User: The target is a nucleotidyltransferase domain-containing protein from Bacteria candidate phyla: MPSYKEIRERLTPLFDRRGEVIAAYLFGSAAGGHLHTESDVDIALLVDQEGYEKLDRAEPYGYKAGMIAELVRTLETDKVDLVLLHQAPPLLANEVISKGKLLFSRDEKARHEFEVSAKLRYLDTKPLREIKRRYLYERTKRGEFSKVKGAW

The starting design is a 72-residue minibinder: SSEERKERLRRSLINFLIYRLLMEKRLSKRAMRRVEEVVEAMSVEELEYYLEAAKAGDSEAIEELVNRVMGQ

Backbone model:
């Protein structure tokens, strides 16, 4: 199972020549750093919608199948899974952007706009109480470092 | 250019075959090399024939190609 660095180095030329690819992420167990030979390489793509639709019509099995074939050839393994972020449920999209590792970016502005949008979609699917509790927890952790001993 | 178009056709047909073999659980490093070798030797006319067959779902033409790749 290749490392994050090996995956990034091998896939960069592929993504460079695929103009529809705006950004790519490694996620799942491969992003966590410890890989087993049986683990899939989980790749998520942010793609330009017009480019996606053109290629999806042009390829015999559609865009996703064609890109999986490219990934399999490039990584020399059949243990590959592909997520298209425009089709991903909010929970999955948020997992990719918050826990994944960036492999490639063609357009940082578009990528950041997608990430903001994905986070907002994710927050819309959670109870407000849960979101508020998480925010308070993070603030409390930061506040512990700013306390001054004995000066209160 | 005509050479750029031919390369696009090659890549498309290679990807079709790789994905098909992957789904049929018949893909190996050897099979991937054979796919590339067979497709790279094709004329534009052969590339167009097989890509049209793939899009049309012509099982007979596609199985002929798969057999050719797998060493038949």
């Amino acid at each position: 199972m290749p490392s994050y660095k090996e995956i990034r180095e091998r896939l960069t030329p592929l993504f460079d020549r695929r103009g529809e690819v705006i950004a790519a992420y490694l996620f799942g167990s491969a992003a966590g750093g410890h890989l087993h030979t049986e683990s899939d390489v989980d790749i998520a793509l942010l793609v330009d919608q017009e480019g996606y639709e053109k290629l999806d019509r042009a390829e015999p099995y559609g865009y996703k199948a064609g890109m999986i074939a490219e990934l399999v050839r490039t990584l020399e393994t059949d243990k590959v899974d592909l997520v298209l972020l425009h089709q991903a449920p909010p929970l999955l999209a948020n997992e990719v952007i918050s826990k994944g590792k960036l492999l490639f970016s063609r357009d940082e502005k578009a990528r950041h706009e997608f990430e903001v949008s994905a986070k907002l979609r994710y927050l819309d699917t959670k109870p407000l109480r849960e979101i508020k509790r998480r925010y308070l927890y993070e603030r409390t952790k930061r506040g512990e470092f700013s306390k001054v001993k004995g000066a209160w | 250019s005509s050479e750029e178009r031919k390369e696009r056709l090659r890549r498309s047909l290679i990807n079709f075959l790789i994905y098909r073999l992957l789904m049929e659980k018949r893909l190996s490093k050897r099979a991937m090399r054979r796919v590339e070798e067979v497709v790279e030797a094709m004329s534009v006319e052969e590339l167009e024939y097989y890509l049209e067959a793939a899009k049309a779902g012509d099982s007979e033409a596609i199985e002929e190609l798969v057999n050719r790749v797998m060493g038949q």

Where does it sit?

Advisor: Its first helix lies across the target's helical residues Ala65 to Arg73 and the loop at Glu59 to Tyr61. Its second helix reaches target Arg73 and Glu76, and its third meets target Ala58 and Pro60. Every structure and binding effect here is computed, not measured.

User: What does Arg11Gln do in the binder's first helix?

Advisor: It is predicted to bind better. Arg11 forms a salt bridge with target Glu70 but sits close to the target's positive Arg17 and Arg73. Neutral Gln11 gives up the bridge and hydrogen-bonds to Arg73, so relief from repulsion probably outweighs the lost pairing. This becomes the running best.

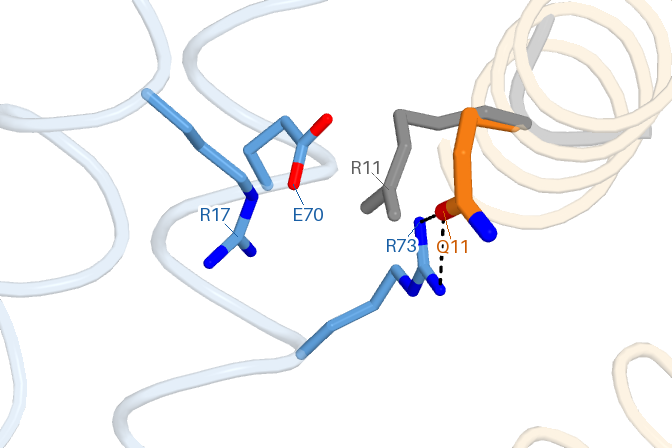
Arg11Gln is shown beside target Arg17, Glu70 and Arg73, with the old side chain gray, the new one orange and target residues blue. Here and below, any dashes link polar atoms that lie close in one sampled model; the description keeps to bonds found in a majority of the models.

User: And Arg20Gln, further along that helix?

Advisor: This is a predicted gain, and it carries forward. Both side chains hydrogen-bond to target Tyr61, but binder Met23 now packs against that ring too. The shorter, uncharged glutamine may let the helix settle more comfortably there.

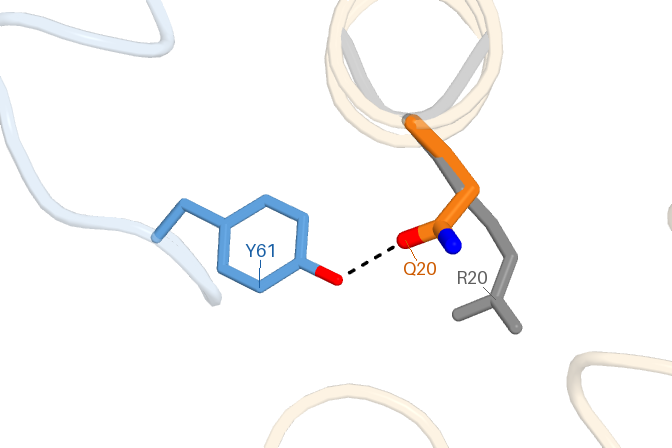
Arg20Gln is shown with target Tyr61.

User: How does Asn15Arg + Met23Gly + Leu27Ile fare?

Advisor: It outperforms the running best in silico and replaces it. Asn15 hydrogen-bonds to target Glu70 and Arg73. Arg15 instead forms salt bridges with Glu59 and Glu70, despite the target's nearby Arg18, and extends the packing on Ala69 and Glu70 to Gly66.

Gly23 loses the contact with target Tyr61. In the binder's loop, Leu27 only grazes target Val72, whereas Ile27 rests against Asp78. Binder Met32 also picks up Val72, and Lys29 packs and pairs with target Glu76. The new salt bridges could help, but no single mutation can be credited.

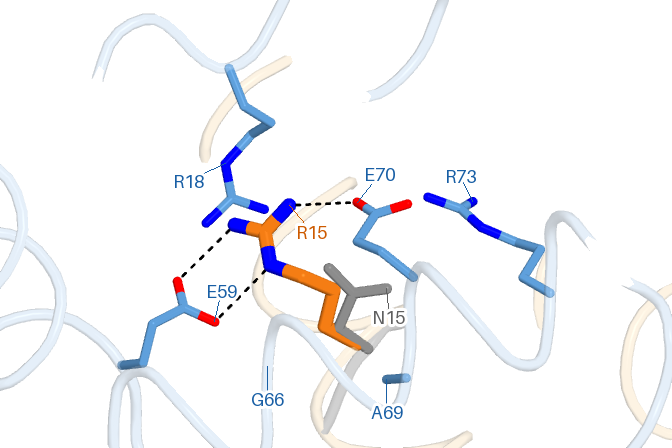
Asn15Arg is shown among target Arg18, Glu59, Gly66, Ala69, Glu70 and Arg73.

User: What about Lys55Ala in the third helix?

Advisor: It is expected to be a much weaker binder. Lys55 hydrogen-bonds to the backbone of target Ala58 and lies against Pro60. Alanine has neither the reach nor a side-chain donor, which may be why no reliable pose emerges. Lys55 stays.

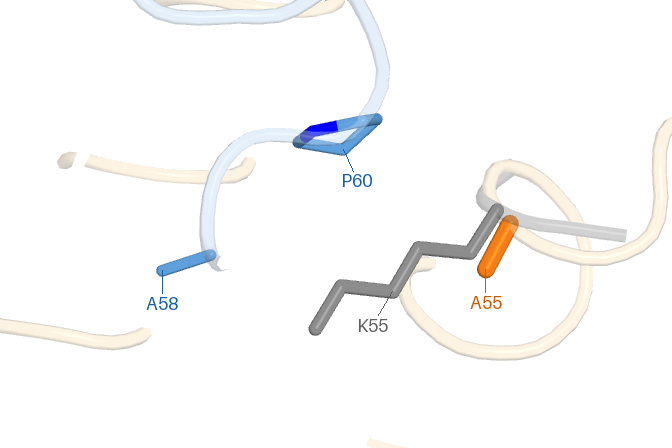
Lys55Ala is laid onto the earlier pose beside target Ala58 and Pro60.

User: What happens with Ile18Met in the first helix?

Advisor: It is predicted to bind far worse, with no dependable placement on the target. Ile18 packs against target Ala69 and Arg73. Methionine is also hydrophobic, but longer and more flexible, so the compact, branched shape seems to matter. Ile18 is kept.

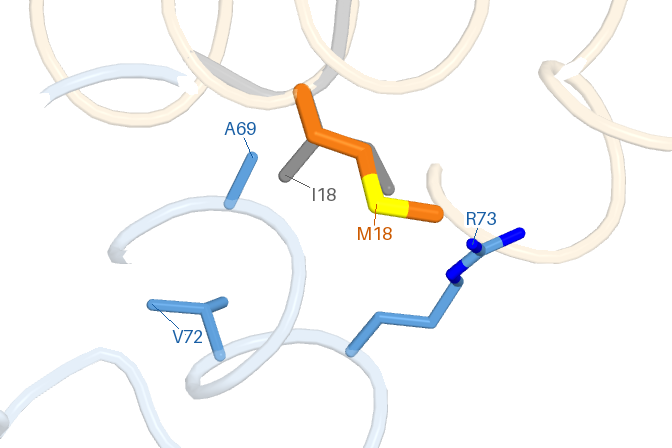
Ile18Met is laid onto the earlier pose near target Ala69, Val72 and Arg73.

User: And Gln20Arg?

Advisor: This reversal is predicted to be strongly deleterious, so Gln20 remains. Glutamine hydrogen-bonds to target Tyr61, while the variant has no trustworthy pose. Arginine makes that same bond in the starting design, so the contacts don't explain the size of the loss. The intervening mutations may make it harder to accommodate.

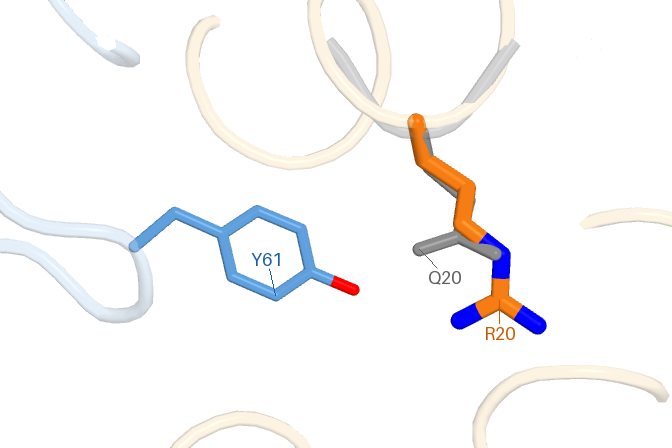
Gln20Arg is laid onto the earlier pose next to target Tyr61.

User: What does Lys29Glu do in the second helix?

Advisor: It gives a large predicted loss and is dropped. Lys29 packs against target Glu76 and forms a salt bridge with it. Glutamate would turn that attraction into repulsion, a likely reason the binding mode becomes uncertain.

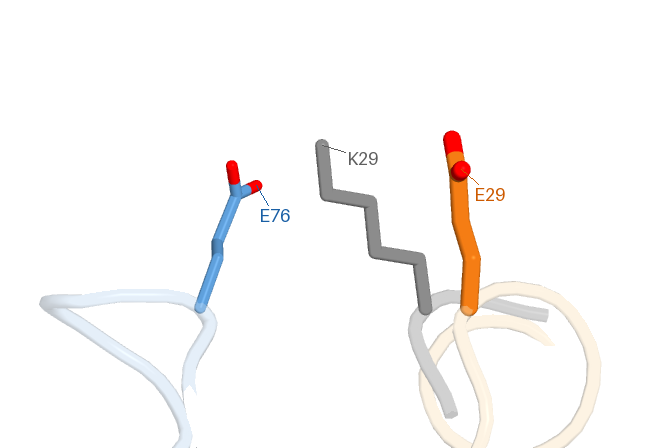
Lys29Glu is laid onto the earlier pose beside target Glu76.

User: How about Ser12Asp + Arg15Pro + Phe16Asp?

Advisor: The design badly underperforms the running best in silico and has no convincing pose. Ser12 hydrogen-bonds to target Glu59, Arg15 pairs with Glu59 and Glu70, and Phe16 covers Pro60 and Tyr61. The aspartates would bring negative charge near Glu59 and replace an aromatic packing surface, while proline tends to break a helix. Any of these could be responsible, and none is kept.

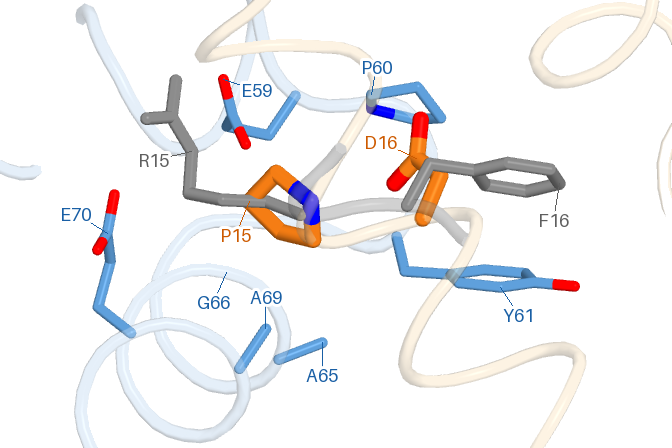
Arg15Pro and Phe16Asp are laid onto the earlier pose near target Glu59, Pro60, Tyr61, Ala65, Gly66, Ala69 and Glu70.

User: And Ala54Leu in the third helix?

Advisor: It is expected to be a far weaker binder. Ala54 sits against target Pro60, yet the larger leucine hardly reaches it. Binder Ile18 gains target Val72, but Phe16 leaves Pro60, and the hydrogen bonds from Ser12 to target Glu59 and from Lys55 to target Ala58 disappear. The extra bulk appears to lever the binder off this loop, so alanine stays.

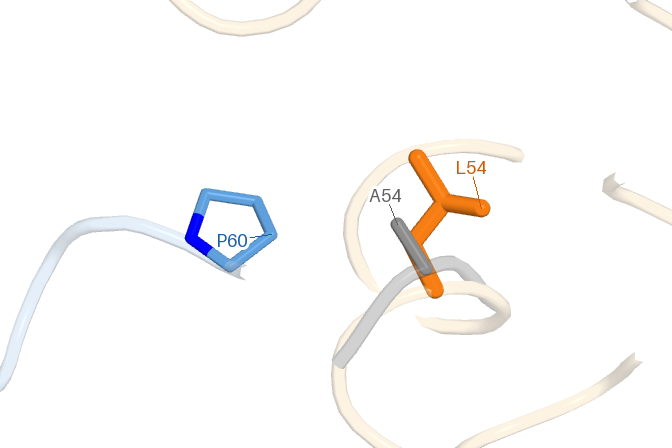
Ala54Leu is shown with target Pro60.

User: What does Arg15Ile do?

Advisor: It is predicted to bind much worse and is set aside, with no well-defined pose. Isoleucine cannot reproduce arginine's salt bridges to target Glu59 and Glu70, which suggests that hydrophobic packing alone is not enough between these acids.

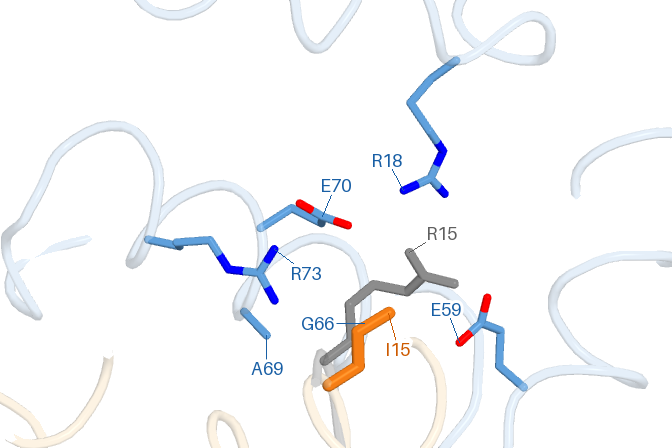
Arg15Ile is shown among target Arg18, Glu59, Gly66, Ala69, Glu70 and Arg73.

User: What about Ile14Val + Gln20Ile + Lys29Leu?

Advisor: Together they are a large predicted loss, leaving the running best unchanged. Valine would shorten the side chain resting on target Arg73, isoleucine cannot hydrogen-bond to Tyr61 as glutamine does, and leucine has no charge for Glu76. The pose is unreliable, and the mutations' separate effects are unknown.

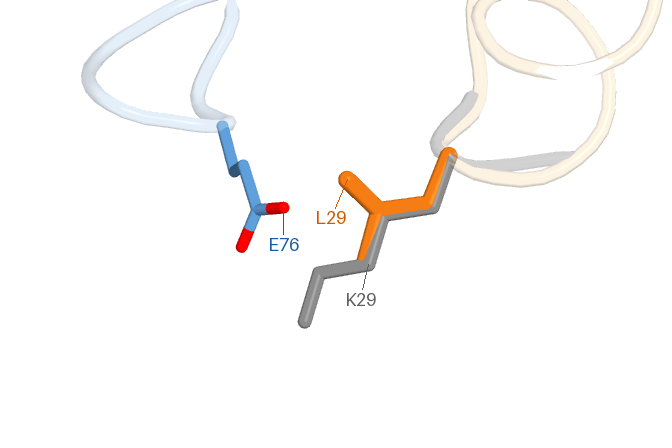
Lys29Leu is laid onto the earlier pose beside target Glu76.

User: How does Gln11Leu + Arg15Gln + Lys55Arg compare?

Advisor: It is predicted to be highly deleterious and is not adopted. The binder is modelled on a different surface of the target. Leu11 lies against Ile131, Lys132 and Tyr135, and Gln15 against Leu123. Arg55 packs on Leu120, pairs with Asp124 and makes backbone hydrogen bonds with Ser117 and Arg121.

These replace the old links to target Arg73, Glu59, Glu70 and Ala58. Weakening those polar anchors may allow the move, though no one mutation can be blamed.

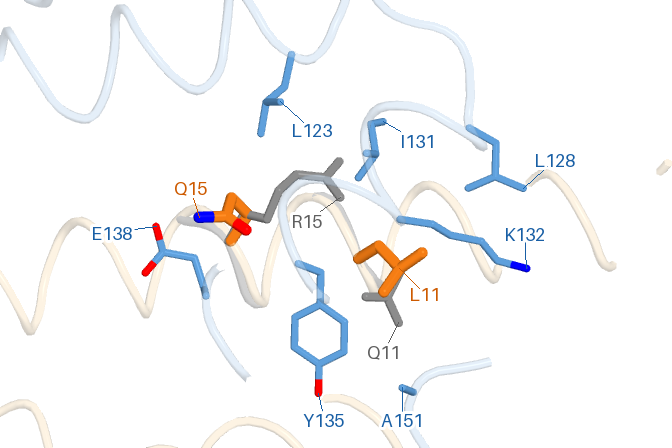
Arg15Gln and Gln11Leu are shown with the old binder laid onto the new pose, near target Leu123, Leu128, Ile131, Lys132, Tyr135, Glu138 and Ala151.

User: And Ile14Glu + Ile18Glu + Lys29His?

Advisor: This combination is expected to be a much weaker binder and is discarded. Both isoleucines pack on target Arg73, and Ile18 also covers Ala69. Glutamates might seem suited to an arginine, but they would remove hydrophobic packing near the target's acidic Glu70. Mostly neutral histidine would also pair poorly with target Glu76. With no credible pose, these remain possible causes only.

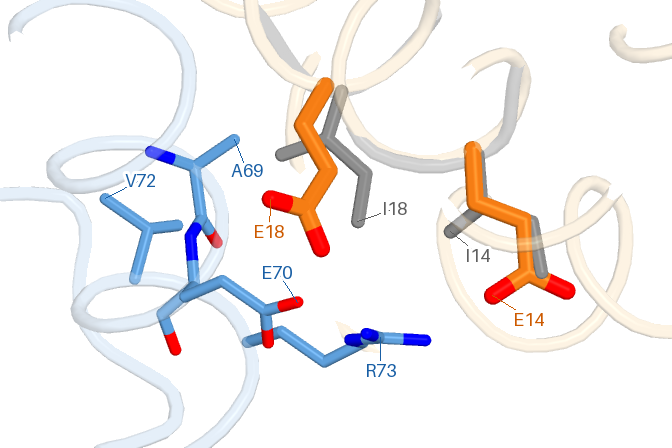
Ile18Glu and Ile14Glu are laid onto the earlier pose near target Ala69, Glu70, Val72 and Arg73.

User: What does Ile14Tyr do?

Advisor: It underperforms by a wide margin in silico, so Ile14 stays. Tyrosine can stack on arginine, but the variant finds no settled pose. The ring may be too bulky for the space where isoleucine meets target Arg73.

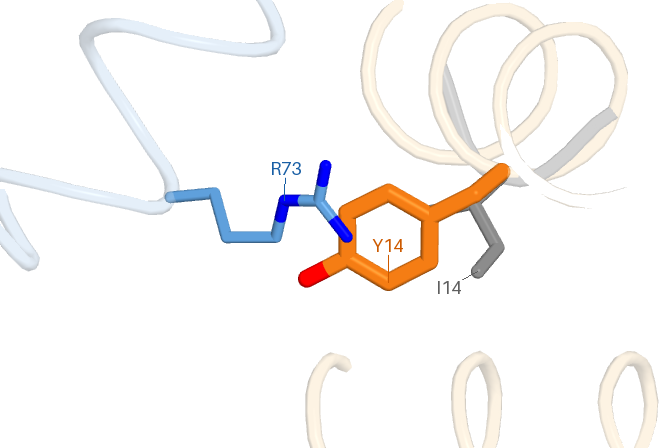
Ile14Tyr is laid onto the earlier pose beside target Arg73.

User: And Arg15Lys?

Advisor: It is predicted to bind far worse, and its placement is uncertain. Lysine keeps the charge, but arginine's longer side chain and broad guanidinium group may be what lets it span target Glu59 and Glu70. Arg15 remains, although the starting design shows that asparagine can also support a pose.

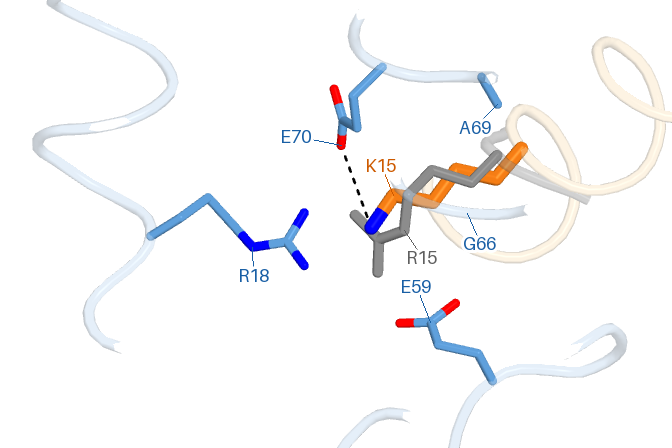
Arg15Lys is shown among target Arg18, Glu59, Gly66, Ala69 and Glu70.

User: What about Tyr19Ile in the first helix?

Advisor: That is a large predicted loss and is not kept. Tyr19 spreads across target Tyr61, Ala65 and Ile68. Isoleucine probably cannot cover the same patch, and no reliable complex results.

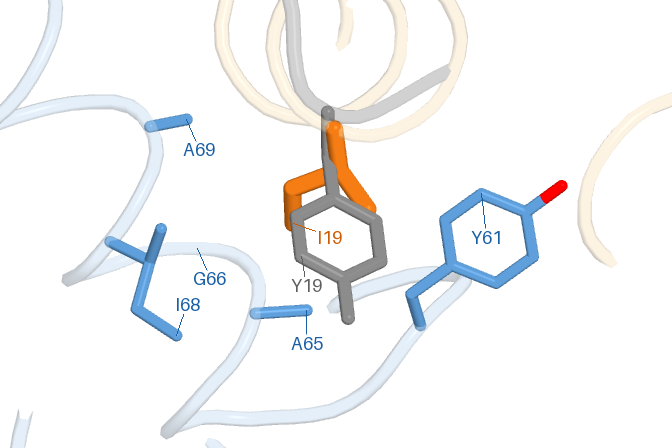
Tyr19Ile is laid onto the earlier pose near target Tyr61, Ala65, Gly66, Ile68 and Ala69.

User: Which design is best overall?

Advisor: The one carrying Arg11Gln + Asn15Arg + Arg20Gln + Met23Gly + Leu27Ile is predicted to bind far better than the start, with a confidently modelled interface.

Its sequence is: SSEERKERLRQSLIRFLIYQLLGEKRISKRAMRRVEEVVEAMSVEELEYYLEAAKAGDSEAIEELVNRVMGQ

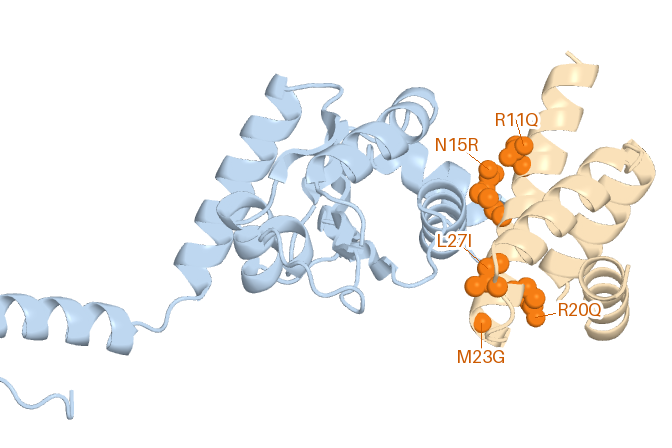
The final complex shows the target in pale blue, the binder in pale orange and the changed side chains as orange spheres.

User: What does this target want from a binder?

Advisor: The predictions favor a first helix with closely fitted packing: binder Ile14 and Ile18 against target Arg73 and Ala69, and aromatic Phe16 and Tyr19 over the patch around target Pro60, Tyr61 and Ala65.

Around that core, they favor neutral glutamine at binder position 11, near the target's arginines, and at 20, beside its Tyr61. Binder Arg15 suits target Glu59 and Glu70, and Lys29 suits target Glu76. At target Ala58 and Pro60, they favor a small residue at binder position 54 and lysine's long reach at 55.

They disfavor negative charge facing the target's glutamates, extra bulk at binder positions 14 and 54, and trimming 19 or 55. Even conservative swaps, such as methionine at 18 or lysine at 15, are predicted to cost heavily.